# A nanobody against a fungal glycolipid transfer protein

A lone tryptophan stands among the helix and loop residues of this site on the glycolipid transfer protein of Aureobasidium melanogenum. The binder is a 118-residue nanobody, numbered sequentially along its chain. All structures and outcomes here are computed, not measured.

Target sequence: MAAFPPGGTFFDTLKRSFTDVPVESGKIATTQFLEACESLTTLFDVLGSTAFKPVKSDMTGNIKKIRDRQLAAPVDSETLQDLVRNELATKKHTATEGLVWLNRALDFTAQALRQNLTNSGEEVSVSFRSAYGNTLSKHHSFMIKPIFSAAMSATPYRKDFYAKLGDDQARVEKELGVWLSSLENIVKILNDFLASKEAKW

Starting binder, the first baseline: QVQLVESGGGLVQPGGSLRLSCAASGFTFEDYWMTWVRQAPGKGPEWIAVILVDGRVSRTDSTKGRFTISRDNAKNTLYLQMTSLKPEDTALYYCAKITLSDLDFLYRGPGTQVTVSS

Modelled complex:
């Protein structure tokens, strides 16, 4: 895990922030989106790599599915929406399904962090359990729910989590809030698009 | 490609013990939650236990603590130590890699049969 500079935060370590992902006319730039998702996965190392390693690995695998499609059809994949439309036209859905699951994981992460940011008395494990119930649980077998809930007990205490993001907690919270706003916007766009008939297979 | 191969099943008398093994390959074993599931004839699958990346475990209440899940990351192997076996433990036992973005626990082995009878 890369150290942040003195007086800096975790957000200074990101190769791509969600604030820097181009969105033009509701279309999300594929390359920069994938870079931002990869940067986000380093947050799971902060959250407790033992509890969240499968989440990080799962997101990394879905990023790879999308990137493999982009590399195979670069002209047809400049935006996520184009990538989905053109892949489905070939009667394949590997990358599209990867994006559906990646977006679910992004939504899960965004909801957990936003809830914790706005509820200063709440431990991180509570926020992530709540976010799991709101996002991922409806897409999982009932056997996964208790396993996931048990895994959330391995998250750090809130104080320790924010301390790992930077020495100045007020600055950490401000930068987290800005980063989350951009992530939440992208998740909203993807939720709407992926629910549309264009993204069904 | 992901492969999971179970072994160690067999015929055992009530009260006996067995140690099941699951050999894993094709993925970074130490990065994943691993689980044991069993399926008795004519019944749906039943989750038994999970082991997390850090070695912490969670078990179903139905086995009443008679079964212990463990892992050896150096050998890419998952284990289930079963003791005080009962006829109702008769089932096909299989291990699974927990995958959050695929169907259920899609990556599982063919299983190993455990039969508990006099």
């Amino acid at each position: 895990m890369a150290a942040f500079p003195p007086g800096g935060t975790f957000f200074d370590t990101l190769k791509r922030s969600f604030t820097d992902v181009p969105v033009e006319s509701g279309k999300i730039a594929t390359t920069q989106f994938l870079e931002a998702c990869e940067s986000l996965t380093t947050l799971f190392d902060v959250l407790g790599s033992t509890a969240f390693k499968p989440v990080k690995s799962d997101m990394t695998g879905n990023i790879k599915k999308i990137r493999d499609r982009q590399l195979a059809a670069p002209v047809d994949s400049e935006t996520l929406q184009d990538l989905v439309r053109n892949e489905l036209a070939t009667k394949k859905h590997t990358a599209t399904e990867g994006l559906v699951w990646l977006n679910r994981a992004l939504d899960f992460t965004a909801q957990a962090l936003r809830q914790n940011l706005t509820n200063s008395g709440e431990e991180v494990s509570v926020s992530f359990r709540s976010a799991y119930g709101n996002t991922l649980s409806k897409h999982h077998s009932f056997m996964i729910k208790p396993i996931f809930s048990a895994a959330m007990s391995a998250t750090p205490y809130r104080k320790d989590f924010y301390a790992k993001l930077g020495d100045d907690q007020a600055r950490v919270e401000k930068e987290l809030g800005v980063w989350l706003s951009s992530l939440e916007n992208i998740v909203k766009i993807l939720n709407d698009f992926l629910a549309s008939k264009e993204a069904k297979w | 490609q992901v492969q999971l191969v179970e072994s160690g099943g067999g015929l055992v008398q009530p009260g006996g013990s067995l140690r099941l093994s699951c050999a894993a390959s094709g993925f970074t074993f130490e990065d994943y939650w691993m689980t044991w599931v069993r399926q008795a004839p004519g019944k749906g699958p039943e989750w038994i236990a999970v082991i997390l990346v850090d070695g912490r475990v969670s078990r179903t209440d139905s086995t009443k603590g008679r079964f212990t899940i463990s892992r050896d990351n150096a050998k890419n192997t998952l284990y289930l130590q079963m003791t005080s076996l009962k006829p109702e433990d008769t089932a096909l036992y299989y291990c699974a890699k927990i995958t959050l973005s695929d169907l259920d626990f899609l990556y599982r082995g063919p299983g190993t049969q455990v039969t508990v009878s006099s």

## T99R

Problem: Does T99R reduce the binder's predicted affinity?

Solution: No, affinity seems steady, and the baseline stays. In CDR3, Thr99 has no consistent target contact, while arginine brings a positive charge near the target's Lys65. Contacts gained elsewhere may offset any repulsion.

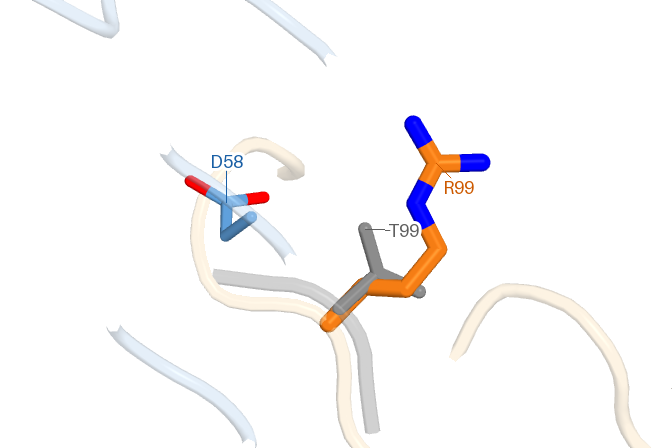
T99R beside target Asp58, with the old side chain gray, the new one orange and the target blue. The close-ups each come from a single predicted structure, whose polar contacts are dashed; the description keeps to bonds found in a majority of the models.

## L100V and L103P

Problem: With L100V and L103P, is predicted binding stronger or weaker?

Solution: Stronger, and both CDR3 changes enter the baseline. Like leucine, Val100 touches the target's Val55 and Phe148 and makes a backbone hydrogen bond to His140, but it also meets Asp58 and Leu136. Where Leu103 has no lasting contact, proline rests on target Trp101 and bonds backbone to backbone with Ser141. Its ring may steady the loop, though neither change is tested alone.

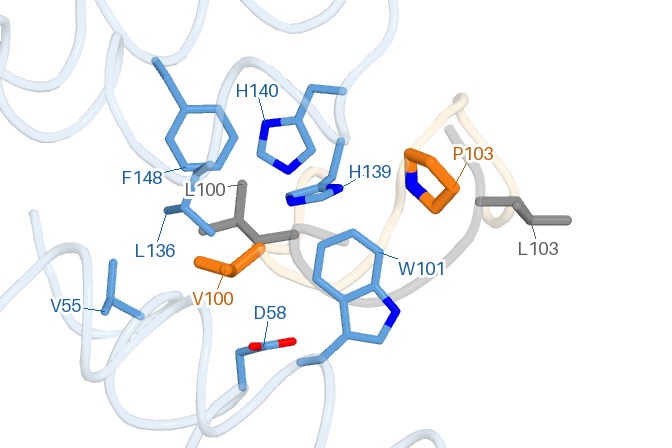
L100V and L103P among target Val55, Trp101, Leu136, His140 and Phe148.

## V53P, V57T and F105L

Problem: What do V53P, V57T and F105L do to predicted affinity?

Solution: They raise it slightly and are carried forward. In CDR2, Pro53 keeps valine's contact with target Thr50 but loses Pro54, and position 57 stays out of contact. In CDR3, Leu105 holds the target's Met143 and Ile144 but releases Ile147. These losses do not explain the gain.

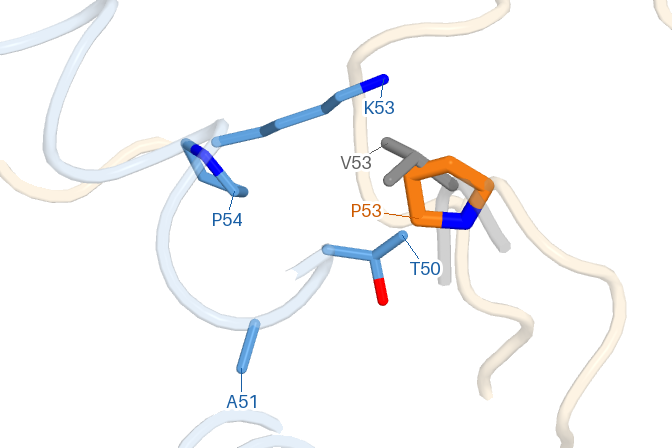
V53P near target Thr50, Ala51, Lys53 and Pro54.

## V100W

Problem: Does V100W reduce the modelled affinity?

Solution: Yes, it seems to fall sharply, so the baseline keeps Val100. Tryptophan still touches the target's Val55 and Phe148 but loses Leu136, and trades packing against Asp58 for a backbone hydrogen bond. The binder's Ser101 loses a hydrogen bond to target Asp58, and its Pro103 loses the one to target Ser141. The bulky ring probably displaces CDR3.

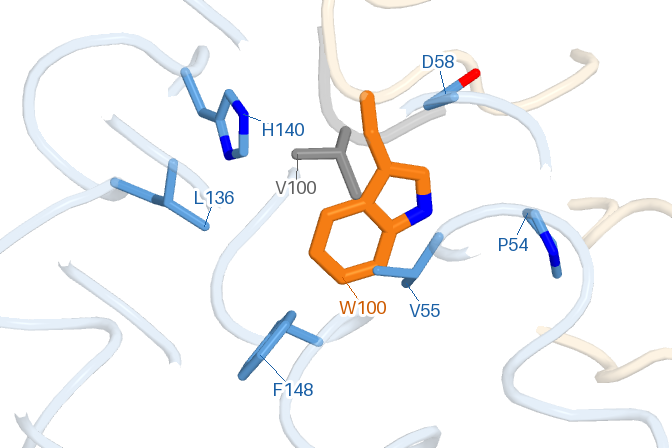
V100W among target Val55, Asp58, Leu136, His140 and Phe148.

## Y32D, W33V and V100H

Problem: Pick the word for predicted binding with Y32D, W33V and V100H: stronger or weaker?

Solution: Far weaker, and the baseline stands. Beforehand, CDR1's Tyr32 touches target Ser57, its Trp33 covers target Ala51, Pro54, Phe148 and Ala151, and CDR3's Val100 occupies a largely hydrophobic patch. The variant cannot be placed reliably on the target, so its contacts are unknown. Lost hydrophobic packing is plausible, but no single change can be blamed.

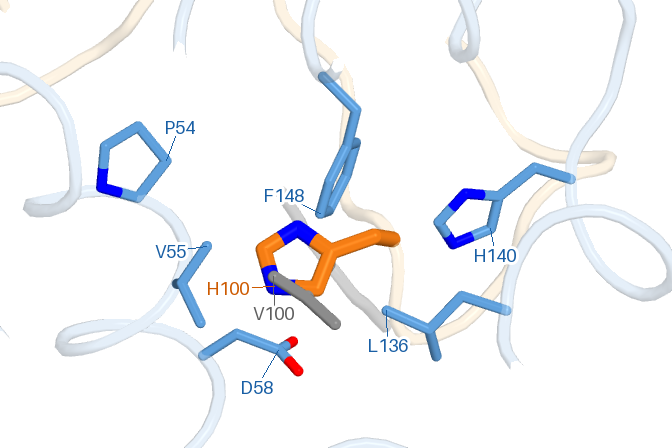
V100H with target Val55, Asp58, Leu136, His140 and Phe148.

## S58D, T99E and L106R

Problem: What do S58D, T99E and L106R do to computed affinity?

Solution: They raise it, giving a new baseline. In CDR2, Ser58 only grazes target Ala150, whereas aspartate settles against it. In CDR3, Glu99 replaces a marginally engaged threonine and lies near the target's Asp58, normally an unfavorable pairing. Binder position 106 has no consistent contact either way. The contacts leave the gain largely unexplained.

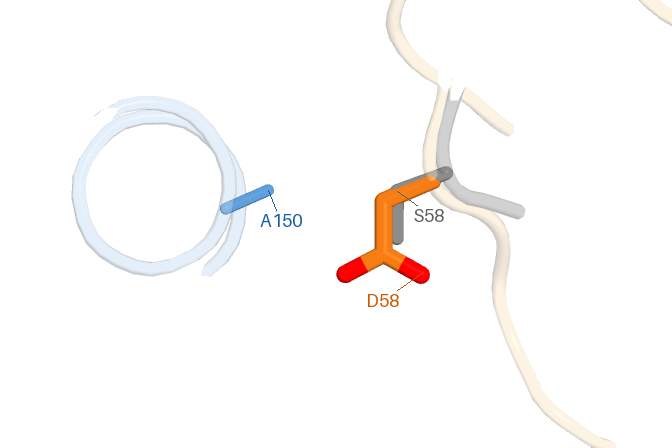
S58D beside target Ala150.

## R56S, P103E and D104E

Problem: Do R56S, P103E and D104E reduce predicted affinity?

Solution: No, it seems steady, and none is kept. In CDR2, Ser56 gives up arginine's contacts with target Ser153 and Ala154. The binder's Glu103 retains proline's contacts and adds target His139, while its Glu104 loses aspartate's hydrogen bond to target Ser141. Gains and losses may cancel.

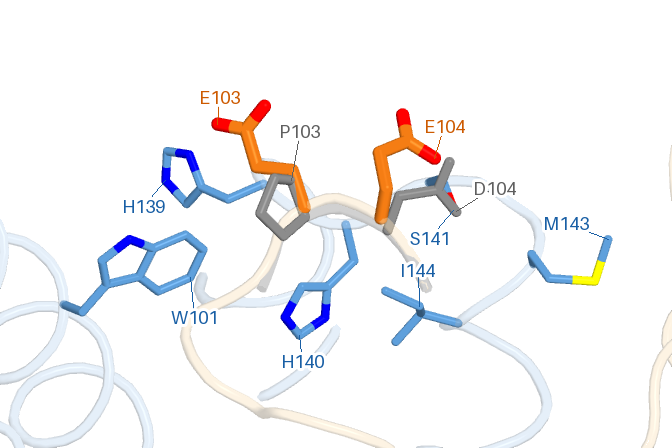
P103E and D104E near target Trp101, His139, Ser141 and Ile144.

## W33D and L105I

Problem: Is the variant with W33D and L105I expected to bind more strongly or more weakly?

Solution: More weakly, so the baseline holds. The binder's Trp33 hydrogen-bonds to the backbone of target Ala51 and spans Pro54, Val55, Phe148 and Ala151. Aspartate reaches only Pro54. The binder's Ile105 keeps target Ile144 and adds Met143, so the likelier cause is trading a broad ring for a small charged group on a nonpolar surface.

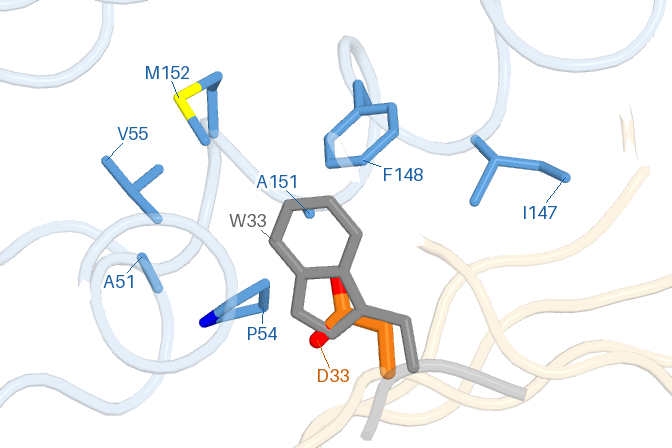
W33D facing target Ala51, Pro54, Val55, Phe148 and Ala151.

## I98V

Problem: What does I98V do to predicted affinity?

Solution: It raises it, and Val98 joins the baseline. Isoleucine and valine both lean on target Ile147 from this CDR3 position, so the contacts offer no explanation. Perhaps the shorter side chain fits more comfortably.

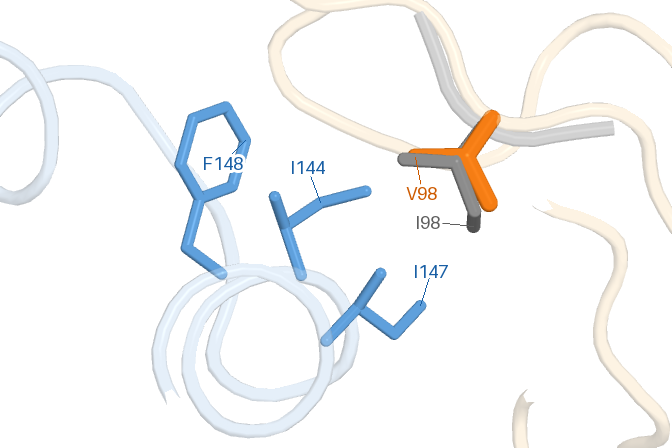
I98V beside target Ile144, Ile147 and Phe148.

## P103D

Problem: Does P103D lower the computed affinity?

Solution: No, it seems unchanged, and the baseline keeps Pro103. Aspartate loses the packing against target Trp101 but preserves the backbone hydrogen bond with Ser141. That bond may matter more than the proline ring.

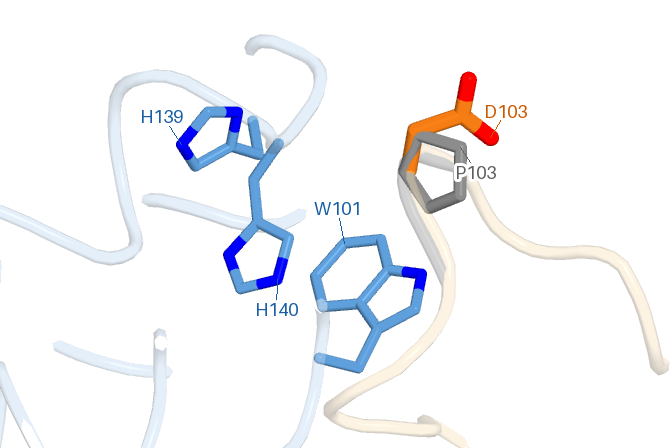
P103D near target Trp101, His139 and His140.

## R56S, D58K and P103T

Problem: With R56S, D58K and P103T, is modelled binding stronger or weaker?

Solution: Weaker, and the changes are dropped. The binder's Ser56 loses target Ala154, and its Thr103 loses target Trp101 while still bonding to Ser141. Similar losses are tolerated in earlier variants, which casts suspicion on the charge reversal at binder position 58. However, lysine there still touches target Ala150, and its effect is not isolated.

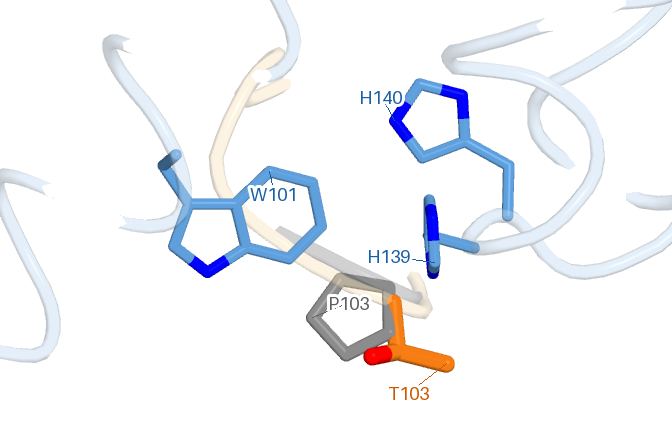
P103T near target Trp101, His139 and His140.

## Y32M, D58N and P103Y

Problem: What do Y32M, D58N and P103Y do to predicted affinity?

Solution: Nothing meaningful, so the baseline remains. The binder's Met32 only brushes target Pro54, where tyrosine rests against it. Its Asn58 keeps target Ala150 and adds a hydrogen bond to the Pro146 backbone. Its Tyr103 exchanges target Trp101 for His139, His140 and Ser141, retaining the backbone bond. New contacts need not improve a design.

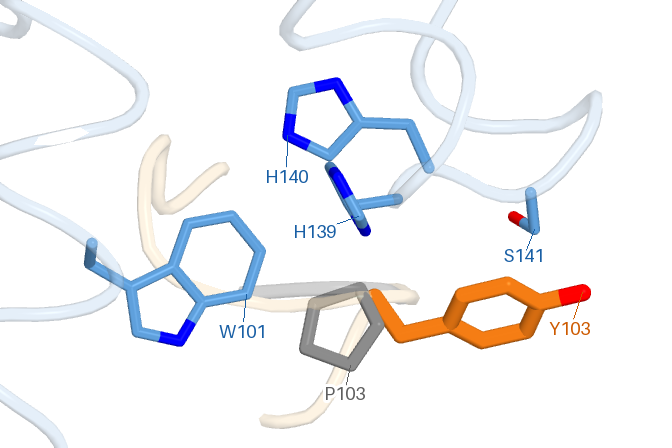
P103Y near target Trp101, His139, His140 and Ser141.

## P103E and D104E

Problem: Do P103E and D104E reduce predicted affinity when the binder keeps Arg56?

Solution: No, it seems steady, and neither is adopted. The binder's Glu103 again preserves proline's contacts and adds target His139. Its Glu104 hydrogen-bonds to target Ser141 without aspartate's packing. This stretch of CDR3 appears to accept longer acidic side chains.

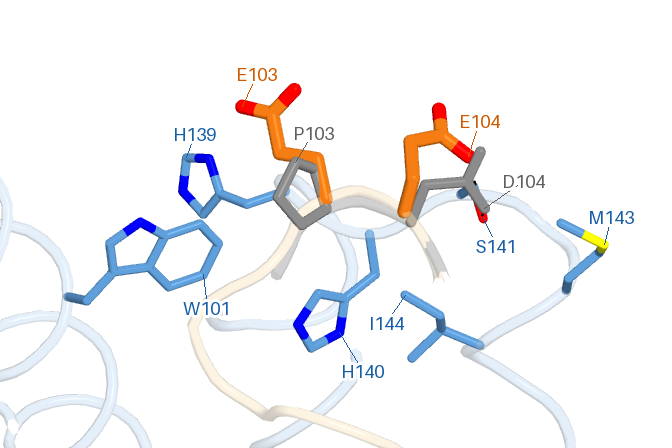
P103E and D104E beside target Trp101, His139, Ser141 and Ile144.

## Y32S

Problem: Pick the word for the Y32S variant's predicted binding: stronger or weaker?

Solution: Slightly stronger, making it the baseline. Serine only skims target Pro54, against which tyrosine packs. Elsewhere, the binder's Leu52 gains target Ile147 and Ala150, and its Val98 gains target Ile144, while some other contacts lapse. Removing the ring may let the nanobody settle a little differently.

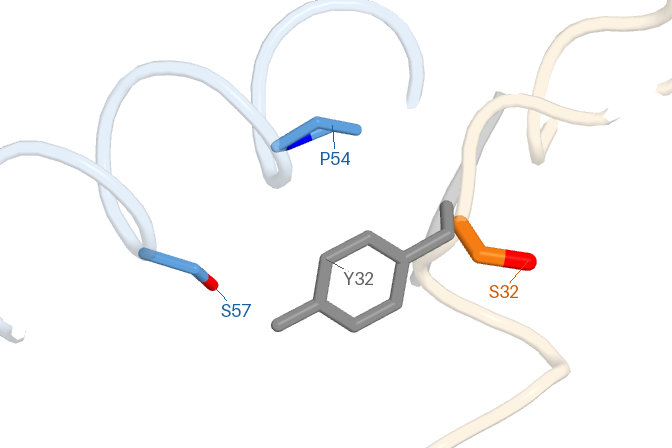
Y32S near target Pro54 and Ser57.

## What this target wants from a binder

The best design carries Y32S, V53P, V57T, S58D, I98V, T99E, L100V, L103P, F105L and L106R, and is predicted to bind far better than the start.

Final sequence: QVQLVESGGGLVQPGGSLRLSCAASGFTFEDSWMTWVRQAPGKGPEWIAVILPDGRTDRTDSTKGRFTISRDNAKNTLYLQMTSLKPEDTALYYCAKVEVSDPDLRYRGPGTQVTVSS

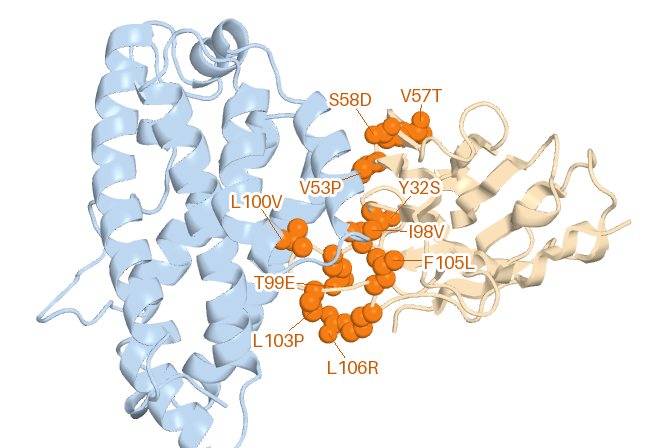
The final complex, with the target pale blue, the binder pale orange and side chains that differ from the start as orange spheres.

The predictions favor a broad aromatic at binder position 33 and a compact hydrophobic residue at 100: Trp33 and Val100 both meet the target's Val55 and Phe148. Valine is also preferred to isoleucine at 98. Along with the binder's Val50, Leu52, Leu105 and framework residues Val37, Pro45 and Trp47, it covers the nonpolar target stretch from Met143 to Ala151.

Polar contacts complete the modelled interface. The binder's Asp31 forms a salt bridge with target Lys53, its Ser101 bonds to target Asp58 and Asn62, and its Pro103 backbone and Asp104 hold target Ser141. Binder position 103 tolerates varied side chains with that backbone bond intact, and serine has a slight edge over tyrosine at 32.

The predictions argue most clearly against tryptophan's bulk at binder position 100. Less certainly, since these changes come with others, they also disfavor a small residue at 33 and lysine at 58.